Engineer: The target is a thioredoxin family protein from Actinomycetota.

Target sequence: MNAQASPEPAAPAPTGARPPRLAGLEQPGLVFFFDPASGRCRRVEGFLAQVLQRRRNHRTFKLYRVDRDARPELAQRFGIEAVPALAVLEGKQVRARLEEPRGCQDIERFLAPWLH

Starting nanobody, numbered sequentially along the chain: EVQLVESGGGVVQPGGSLRLSCAASGFTISTAFLYWYRQAAGIERELIASISPRGRIWYVDSVKGRFTISRDNSENTMYLQMNSLRAEDTGLYYCTAKVFKRIGGGINEVSEYWGQGTLVTVSS

Backbone model:
């Protein structure tokens, strides 16, 4: 279990409506959910690194790594069932997720609204 | 159109039982992540139980063994069976849902829904 600071989404708001996107505010969070015993998770993490290396996206996101079995409640709060998975956090709001990407193209397509 | 309506709260003695219901309309619960939160006076909302689309269940330690989350897809309703109730279980109980809609290109859009809550009071 690593002591990495956790990405903590807000408890759902009583309005039922999602806040508007916060364009131009803080760096979005990108959370990688993994199983440390999984070779597929290691491969997908490598694909993520390749995608972020392109066009100088190294600092586009604040990156988090979450061991799914060590933090199952956090995975549930992000709506993650299968690993490897990626989720985007804007402020404290979960905006999108992708489970079980197959390669760089899947990850690029998923992250496209934020990449550049 | 999307609504979550909780019911089943009430006043009960310590050691008693209650069954909470969360009736959903406007979406199908079988494909959603479903959650129970509770809020005691002066305390932030606490996630106490969740169930995933594939049936994966999680409980906070303080309720494990006493509370059971379930769902009935044919009734589009989630439940929380609460047994062996204690004074510290008193609070306002909310159901919530996260719904993921595929919008193309591998992106899943997230919608969150939140009920108004049902009050549970455990008092002697």
């Amino acid at each position: 279990m690593n002591a990495q600071a956790s990405p903590e989404p807000a408890a759902p708001a009583p309005t039922g409506a999602r806040p508007p996107r916060l364009a131009g505010l803080e760096q979005p969070g990108l959370v990688f959910f993994f199983d440390p015993a999984s070779g597929r998770c290691r491969r997908v993490e490598g694909f993520l690194a390749q995608v972020l290396q392109r066009r100088r996206n190294h600092r586009t996101f604040k990156l988090y790594r979450v061991d799914r079995d060590a933090r199952p409640e956090l995975a549930q709060r992000f709506g993650i069932e299968a690993v490897p998975a990626l989720a985007v956090l804007e402020g404290k709001q979960v905006r999108a997720r992708l489970e079980e990407p197959r390669g760089c193209q899947d990850i690029e397509r998923f992250l496209a609204p934020w990449l550049h | 159109e999307v609504q979550l309506v909780e019911s089943g709260g009430g006043v009960v003695q310590p050691g008693g039982s209650l069954r909470l219901s969360c009736a959903a309309s406007g979406f199908t619960i079988s494909t959603a992540f479903l959650y129970w939160y509770r809020q005691a006076a002066g305390i932030e909302r606490e996630l106490i139980a969740s169930i995933s689309p594939r049936g994966r269940i999680w409980y906070v330690d303080s309720v494990k063994g006493r509370f059971t989350i379930s769902r009935d897809n044919s009734e589009n309703t989630m439940y929380l069976q609460m047994n062996s109730l204690r004074a510290e279980d008193t609070g306002l109980y909310y159901c919530t849902a996260k719904v993921f809609k595929r919008i193309g290109g591998g992106i899943n859009e997230v919608s969150e829904y939140w009920g108004q809550g049902t009050l549970v009071t455990v008092s002697s």

All structures and binding effects here are computed estimates, which only experiments could confirm.

What does S52D, in the binder's CDR2, do?

Analyst: Predicted affinity is much lower. S52 hydrogen-bonds to target E81, whereas the aspartate variant has no reliable bound arrangement. Placing a negative charge beside that glutamate probably causes repulsion.

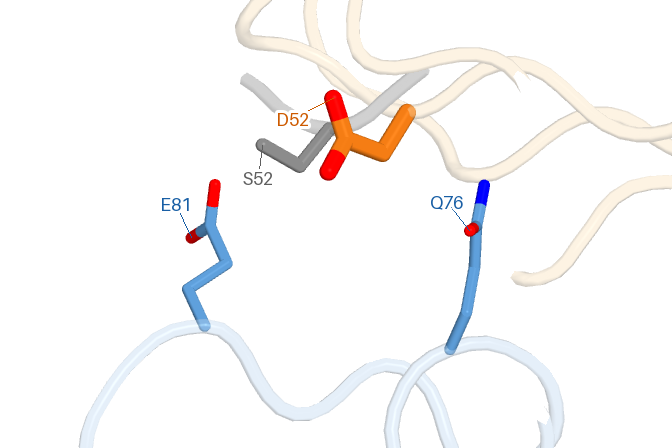
S52D beside target Q76 and E81, with the old side chain gray, the new one orange and target residues blue. Dashes in these pictures mark polar contacts in a single prediction; a bond that most other predictions lack is treated as absent in the text.

Engineer: And P53S, next door?

Analyst: Predicted binding is greatly improved. Proline only grazes target E81, while serine hydrogen-bonds to it through both backbone and side chain. Proline lacks a backbone NH and a hydroxyl, so supplying those donors likely outweighs some lost contact with target P12. P53S enters the parent sequence, on which subsequent variants are built.

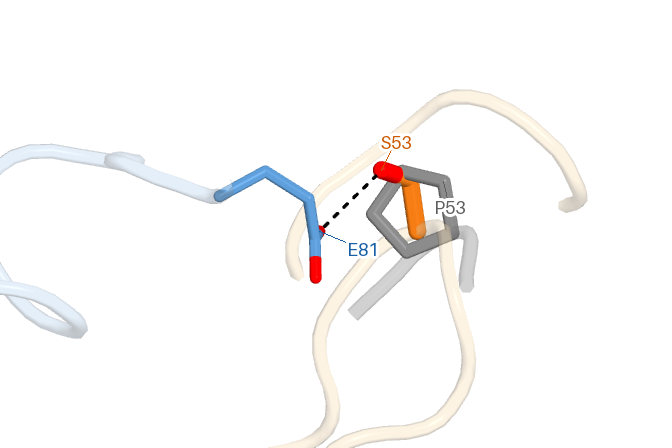
P53S with target E81.

Engineer: What about R54V in the same loop?

Analyst: Predicted affinity is lower. Valine keeps the backbone hydrogen bond and close contact with target E81, so the contacts don't explain the drop. Losing a positive charge near the glutamate may matter.

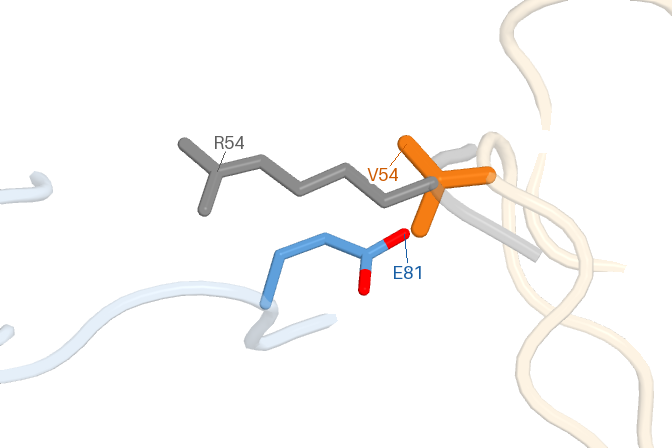
R54V with target E81.

Engineer: How does Y35L in CDR1 fare with S53R and, in CDR3, K98R?

Analyst: The combination is predicted to be very damaging. In the parent sequence, Y35 and K98 hydrogen-bond to the backbones of target Q76 and R77 respectively, and S53 to target E81. The variant cannot be placed with confidence. Leucine lacks the hydroxyl and the arginines may not fit, but their effects can't be separated.

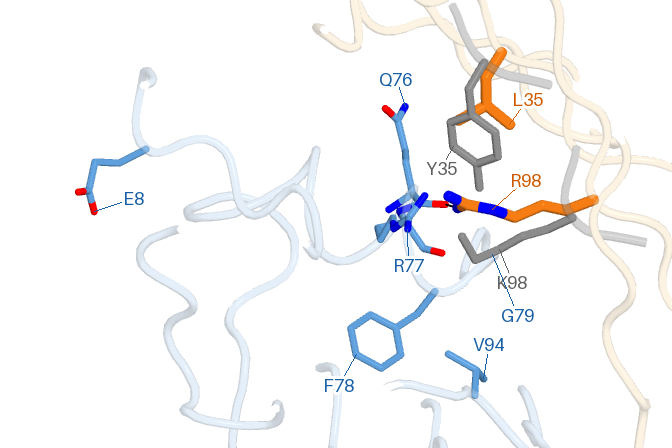
K98R and Y35L among target E8, Q76, R77, F78, G79 and V94.

Engineer: And K98Y alone?

Analyst: Predicted binding is sharply reduced, with no dependable complex. Lysine lays its slender chain against target F78 and V94 while bonding to the R77 backbone. A rigid aromatic ring probably cannot do both.

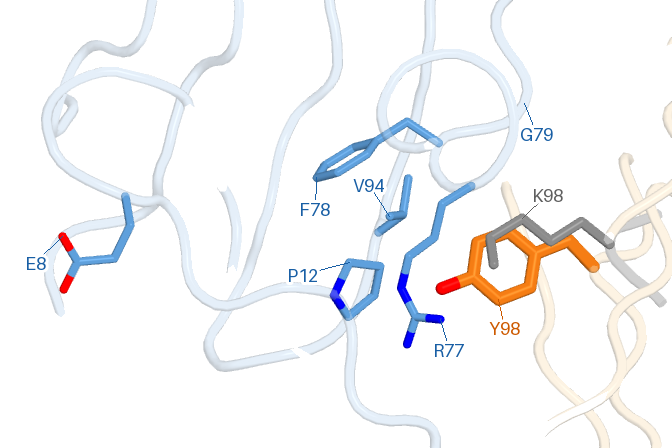
K98Y with target E8, P12, R77, F78, G79 and V94.

Engineer: What happens with S52G plus the CDR3 replacements F100W and E109R?

Analyst: Predicted affinity is far lower. Glycine loses the hydrogen bond to target E81, tryptophan lies against target V94, A96 and R97 rather than G79 and R97, and position 109 stays peripheral. The binder shifts: its R54 gains a salt bridge to target E99, but its N108 loses a hydrogen bond to target R97. The larger ring may force that shift, though no replacement is isolated.

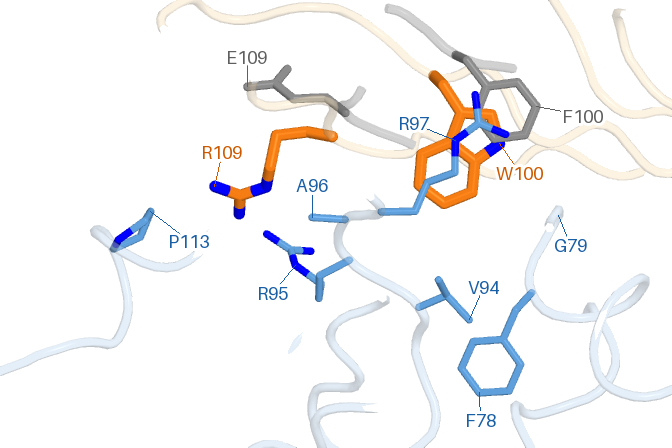
F100W and E109R near target G79, V94, R95, A96 and R97.

Engineer: How about R54I?

Analyst: Predicted binding is reduced. The contacts with target E81 persist, although binder N108 no longer rests against target R97. Isoleucine, like valine, is uncharged and branches close to the backbone, and either property may suit this site poorly.

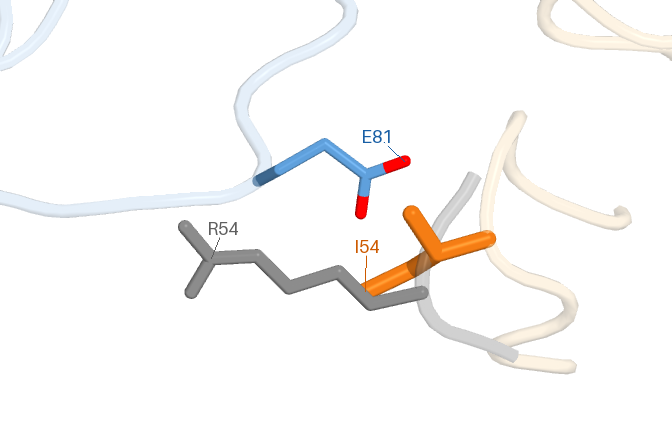
R54I with target E81.

Engineer: What does E112A in CDR3 do?

Analyst: It is predicted to be tolerated, with about the same affinity. The glutamate only brushes target Q93 and V94, and alanine makes no lasting contact, so there seems little to lose. Binder Y37, R45 and T96 gain contact with target P12 without a net benefit. The parent sequence keeps E112.

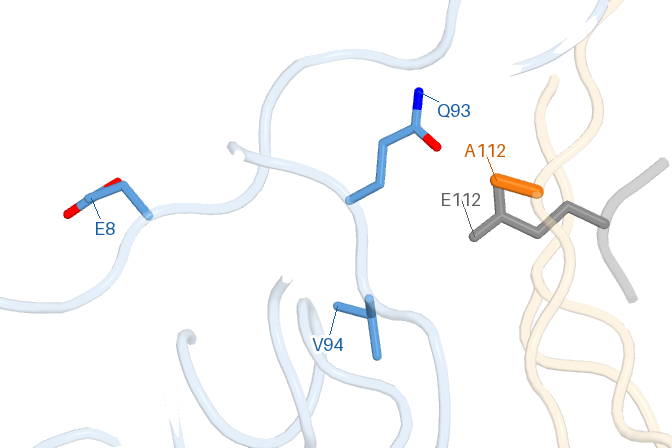
E112A with target E8, Q93 and V94.

Engineer: And F33S in CDR1?

Analyst: Predicted affinity is much lower. The phenylalanine ring spans target Q76, G79, I80 and E81, whereas serine scarcely reaches G79 and E81. New contacts from binder Y35 to target R77 apparently cannot make up for that broad surface.

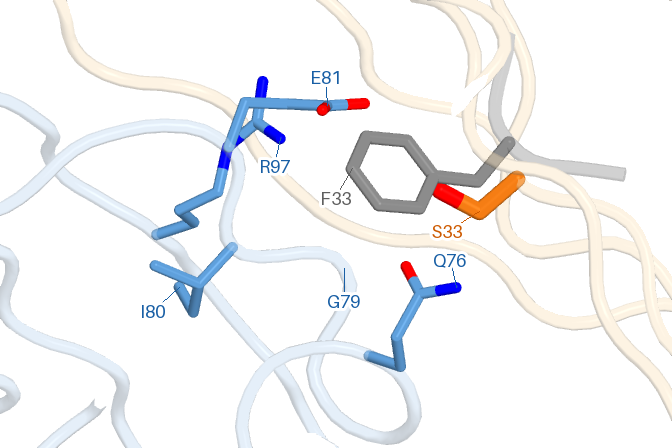
F33S with target Q76, G79, I80, E81 and R97.

Engineer: What about F100I?

Analyst: That replacement is predicted to be highly damaging. F100 lies against target G79 and R97, and the variant has no convincing bound position. Flat rings can cover exposed backbone and stack on arginine, which suggests that hydrophobicity alone is insufficient here.

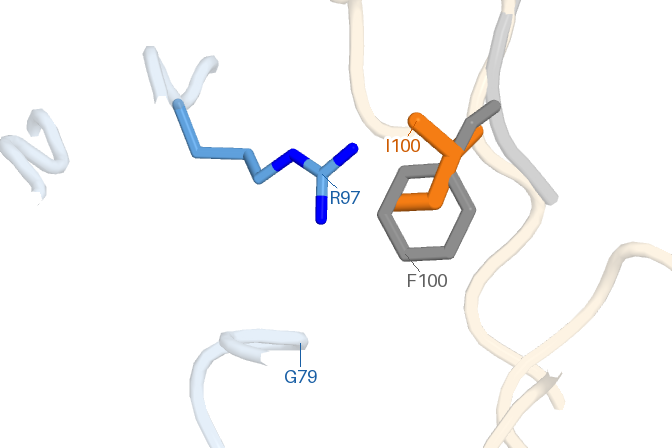
F100I with target G79 and R97.

Engineer: How do F33N, K98W and E109N behave together?

Analyst: Predicted binding is greatly reduced, and no trustworthy complex emerges. The variant gives up both the ring covering target G79 to E81 and the lysine bonded to the target R77 backbone. Either loss could suffice, judging by the single replacements, while binder E109 has little contact to lose.

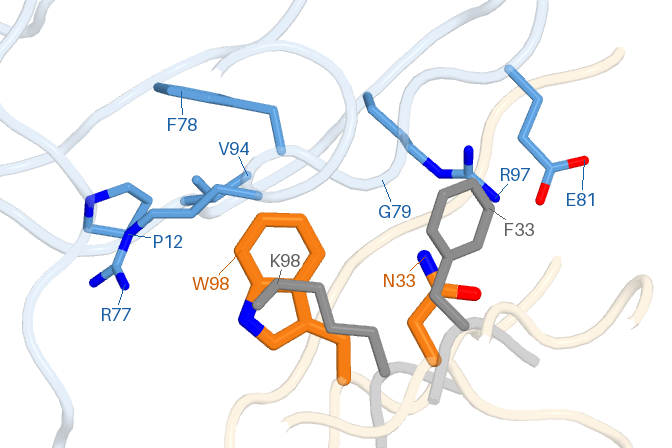
K98W and F33N near target R77, F78, G79, E81 and V94.

Engineer: And S53P with K98Q and N108S?

Analyst: Predicted affinity is far lower, with the binder's placement uncertain. Restoring proline removes donors for target E81, glutamine lacks lysine's charge and reach, and serine shortens a CDR3 side chain that hydrogen-bonds to target R97. Only the proline has been compared alone, and it is unfavorable.

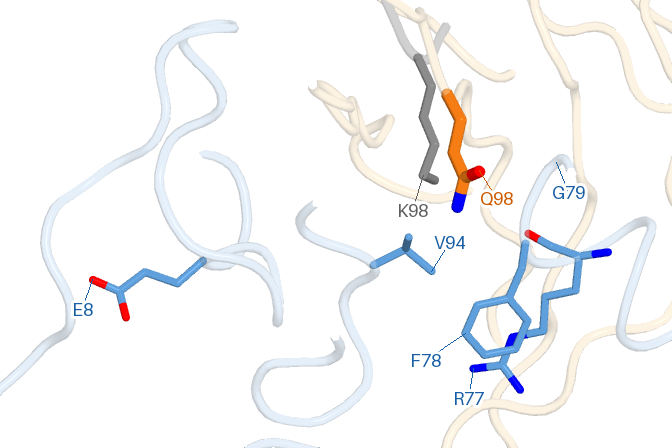
K98Q with target E8, R77, F78, G79 and V94.

Engineer: What does E109L do by itself?

Analyst: Predicted affinity is higher. Both side chains merely skim target R95 and A96, so local contacts offer no explanation. Elsewhere, binder framework residue R45 gains a hydrogen bond to the target P12 backbone and contact with A13, which may contribute. E109L joins the parent sequence.

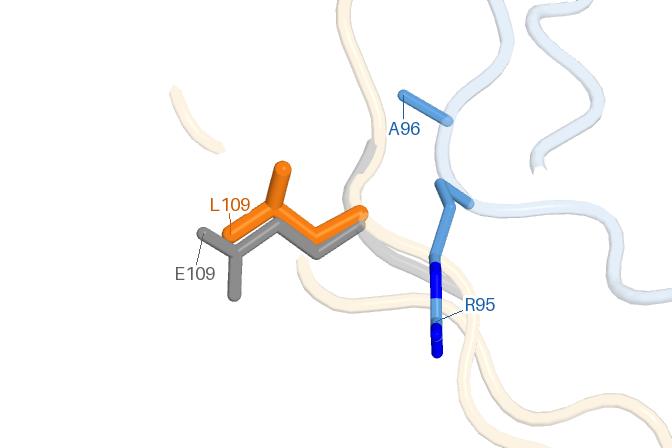
E109L with target R95 and A96.

Engineer: What about R54K and I57T in CDR2, with N108V?

Analyst: Together they are predicted to be severely damaging, leaving no reliable binding mode. Binder N108 engages target R97 through backbone pairing and a side-chain hydrogen bond, and valine cannot supply the latter. That is a plausible but unisolated cause, since lysine keeps the charge near target E81 and binder I57 hardly meets target Q76.

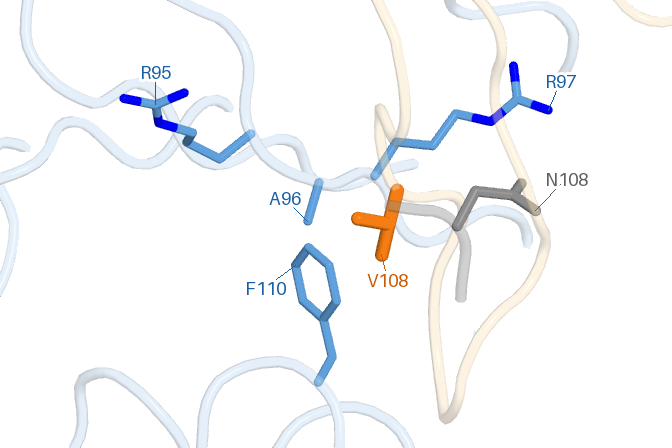
N108V, overlaid on the parent sequence's pose, with target R95, A96, R97 and F110.

Engineer: And A32S in CDR1 with R54K and, in CDR3, G105R?

Analyst: This variant is predicted to be advantageous. Where glycine only grazes target L98, R105 forms a salt bridge with target D106 and leans against target R102, despite their like charges. K54 preserves the contacts with target E81, position 32 stays out of steady contact, and binder I107 loses contact with target R109. The salt bridge may help, but no replacement can be credited alone. All three enter the parent sequence.

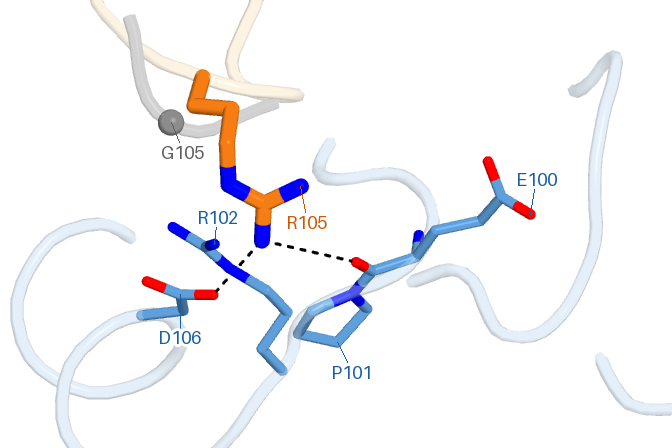
G105R with target E100, P101, R102 and D106.

Engineer: How does F33M fare?

Analyst: Predicted binding is strongly reduced. Methionine still meets target Q76 and G79 but loses I80 and E81. Binder S53 and K54 also lose their backbone hydrogen bonds to target E81, and binder F100 its contact with target G79, suggesting that the ring supports neighboring interactions.

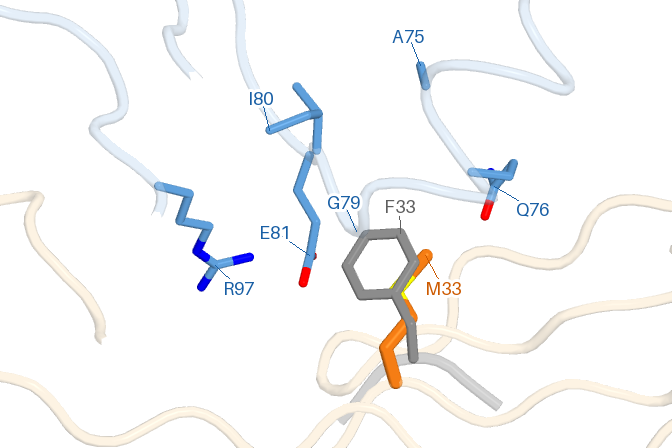
F33M with target A75, Q76, G79, I80, E81 and R97.

Engineer: Which variant is best overall?

Analyst: The one carrying A32S, P53S, R54K, G105R and E109L, whose predicted affinity is much higher than the starting nanobody's.

Its sequence: EVQLVESGGGVVQPGGSLRLSCAASGFTISTSFLYWYRQAAGIERELIASISSKGRIWYVDSVKGRFTISRDNSENTMYLQMNSLRAEDTGLYYCTAKVFKRIGRGINLVSEYWGQGTLVTVSS

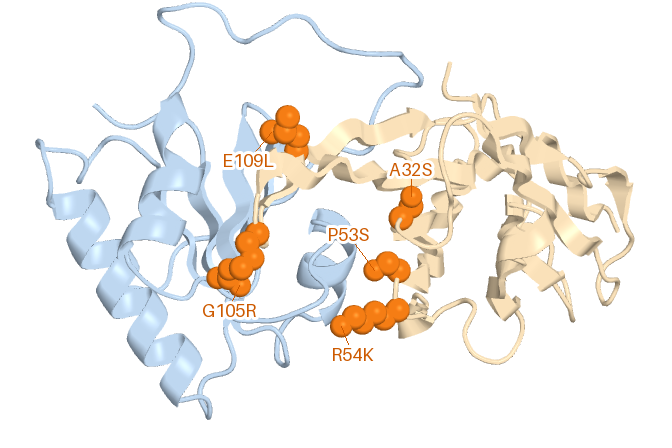
The final complex, with the target pale blue, the binder pale orange and side chains that differ from the start as orange spheres.

Engineer: What does this target want from a binder?

Analyst: The predictions favor hydrogen-bond donors around target E81: serines at binder positions 52 and 53, with arginine or lysine at 54. They favor phenylalanines at binder 33 and 100 around target G79, and lysine at binder 98 reaching the target R77 backbone. Binder Y35 and N108, which bond to target Q76 and R97, look worth keeping, though they are only replaced in combinations. Leucine is preferred to glutamate at binder 109, and arginine at 105 may help by pairing with target D106.

They argue against aspartate at binder 52, proline at 53, branched hydrophobic residues at 54, an aromatic residue at 98, and removing the ring at 33 or 100.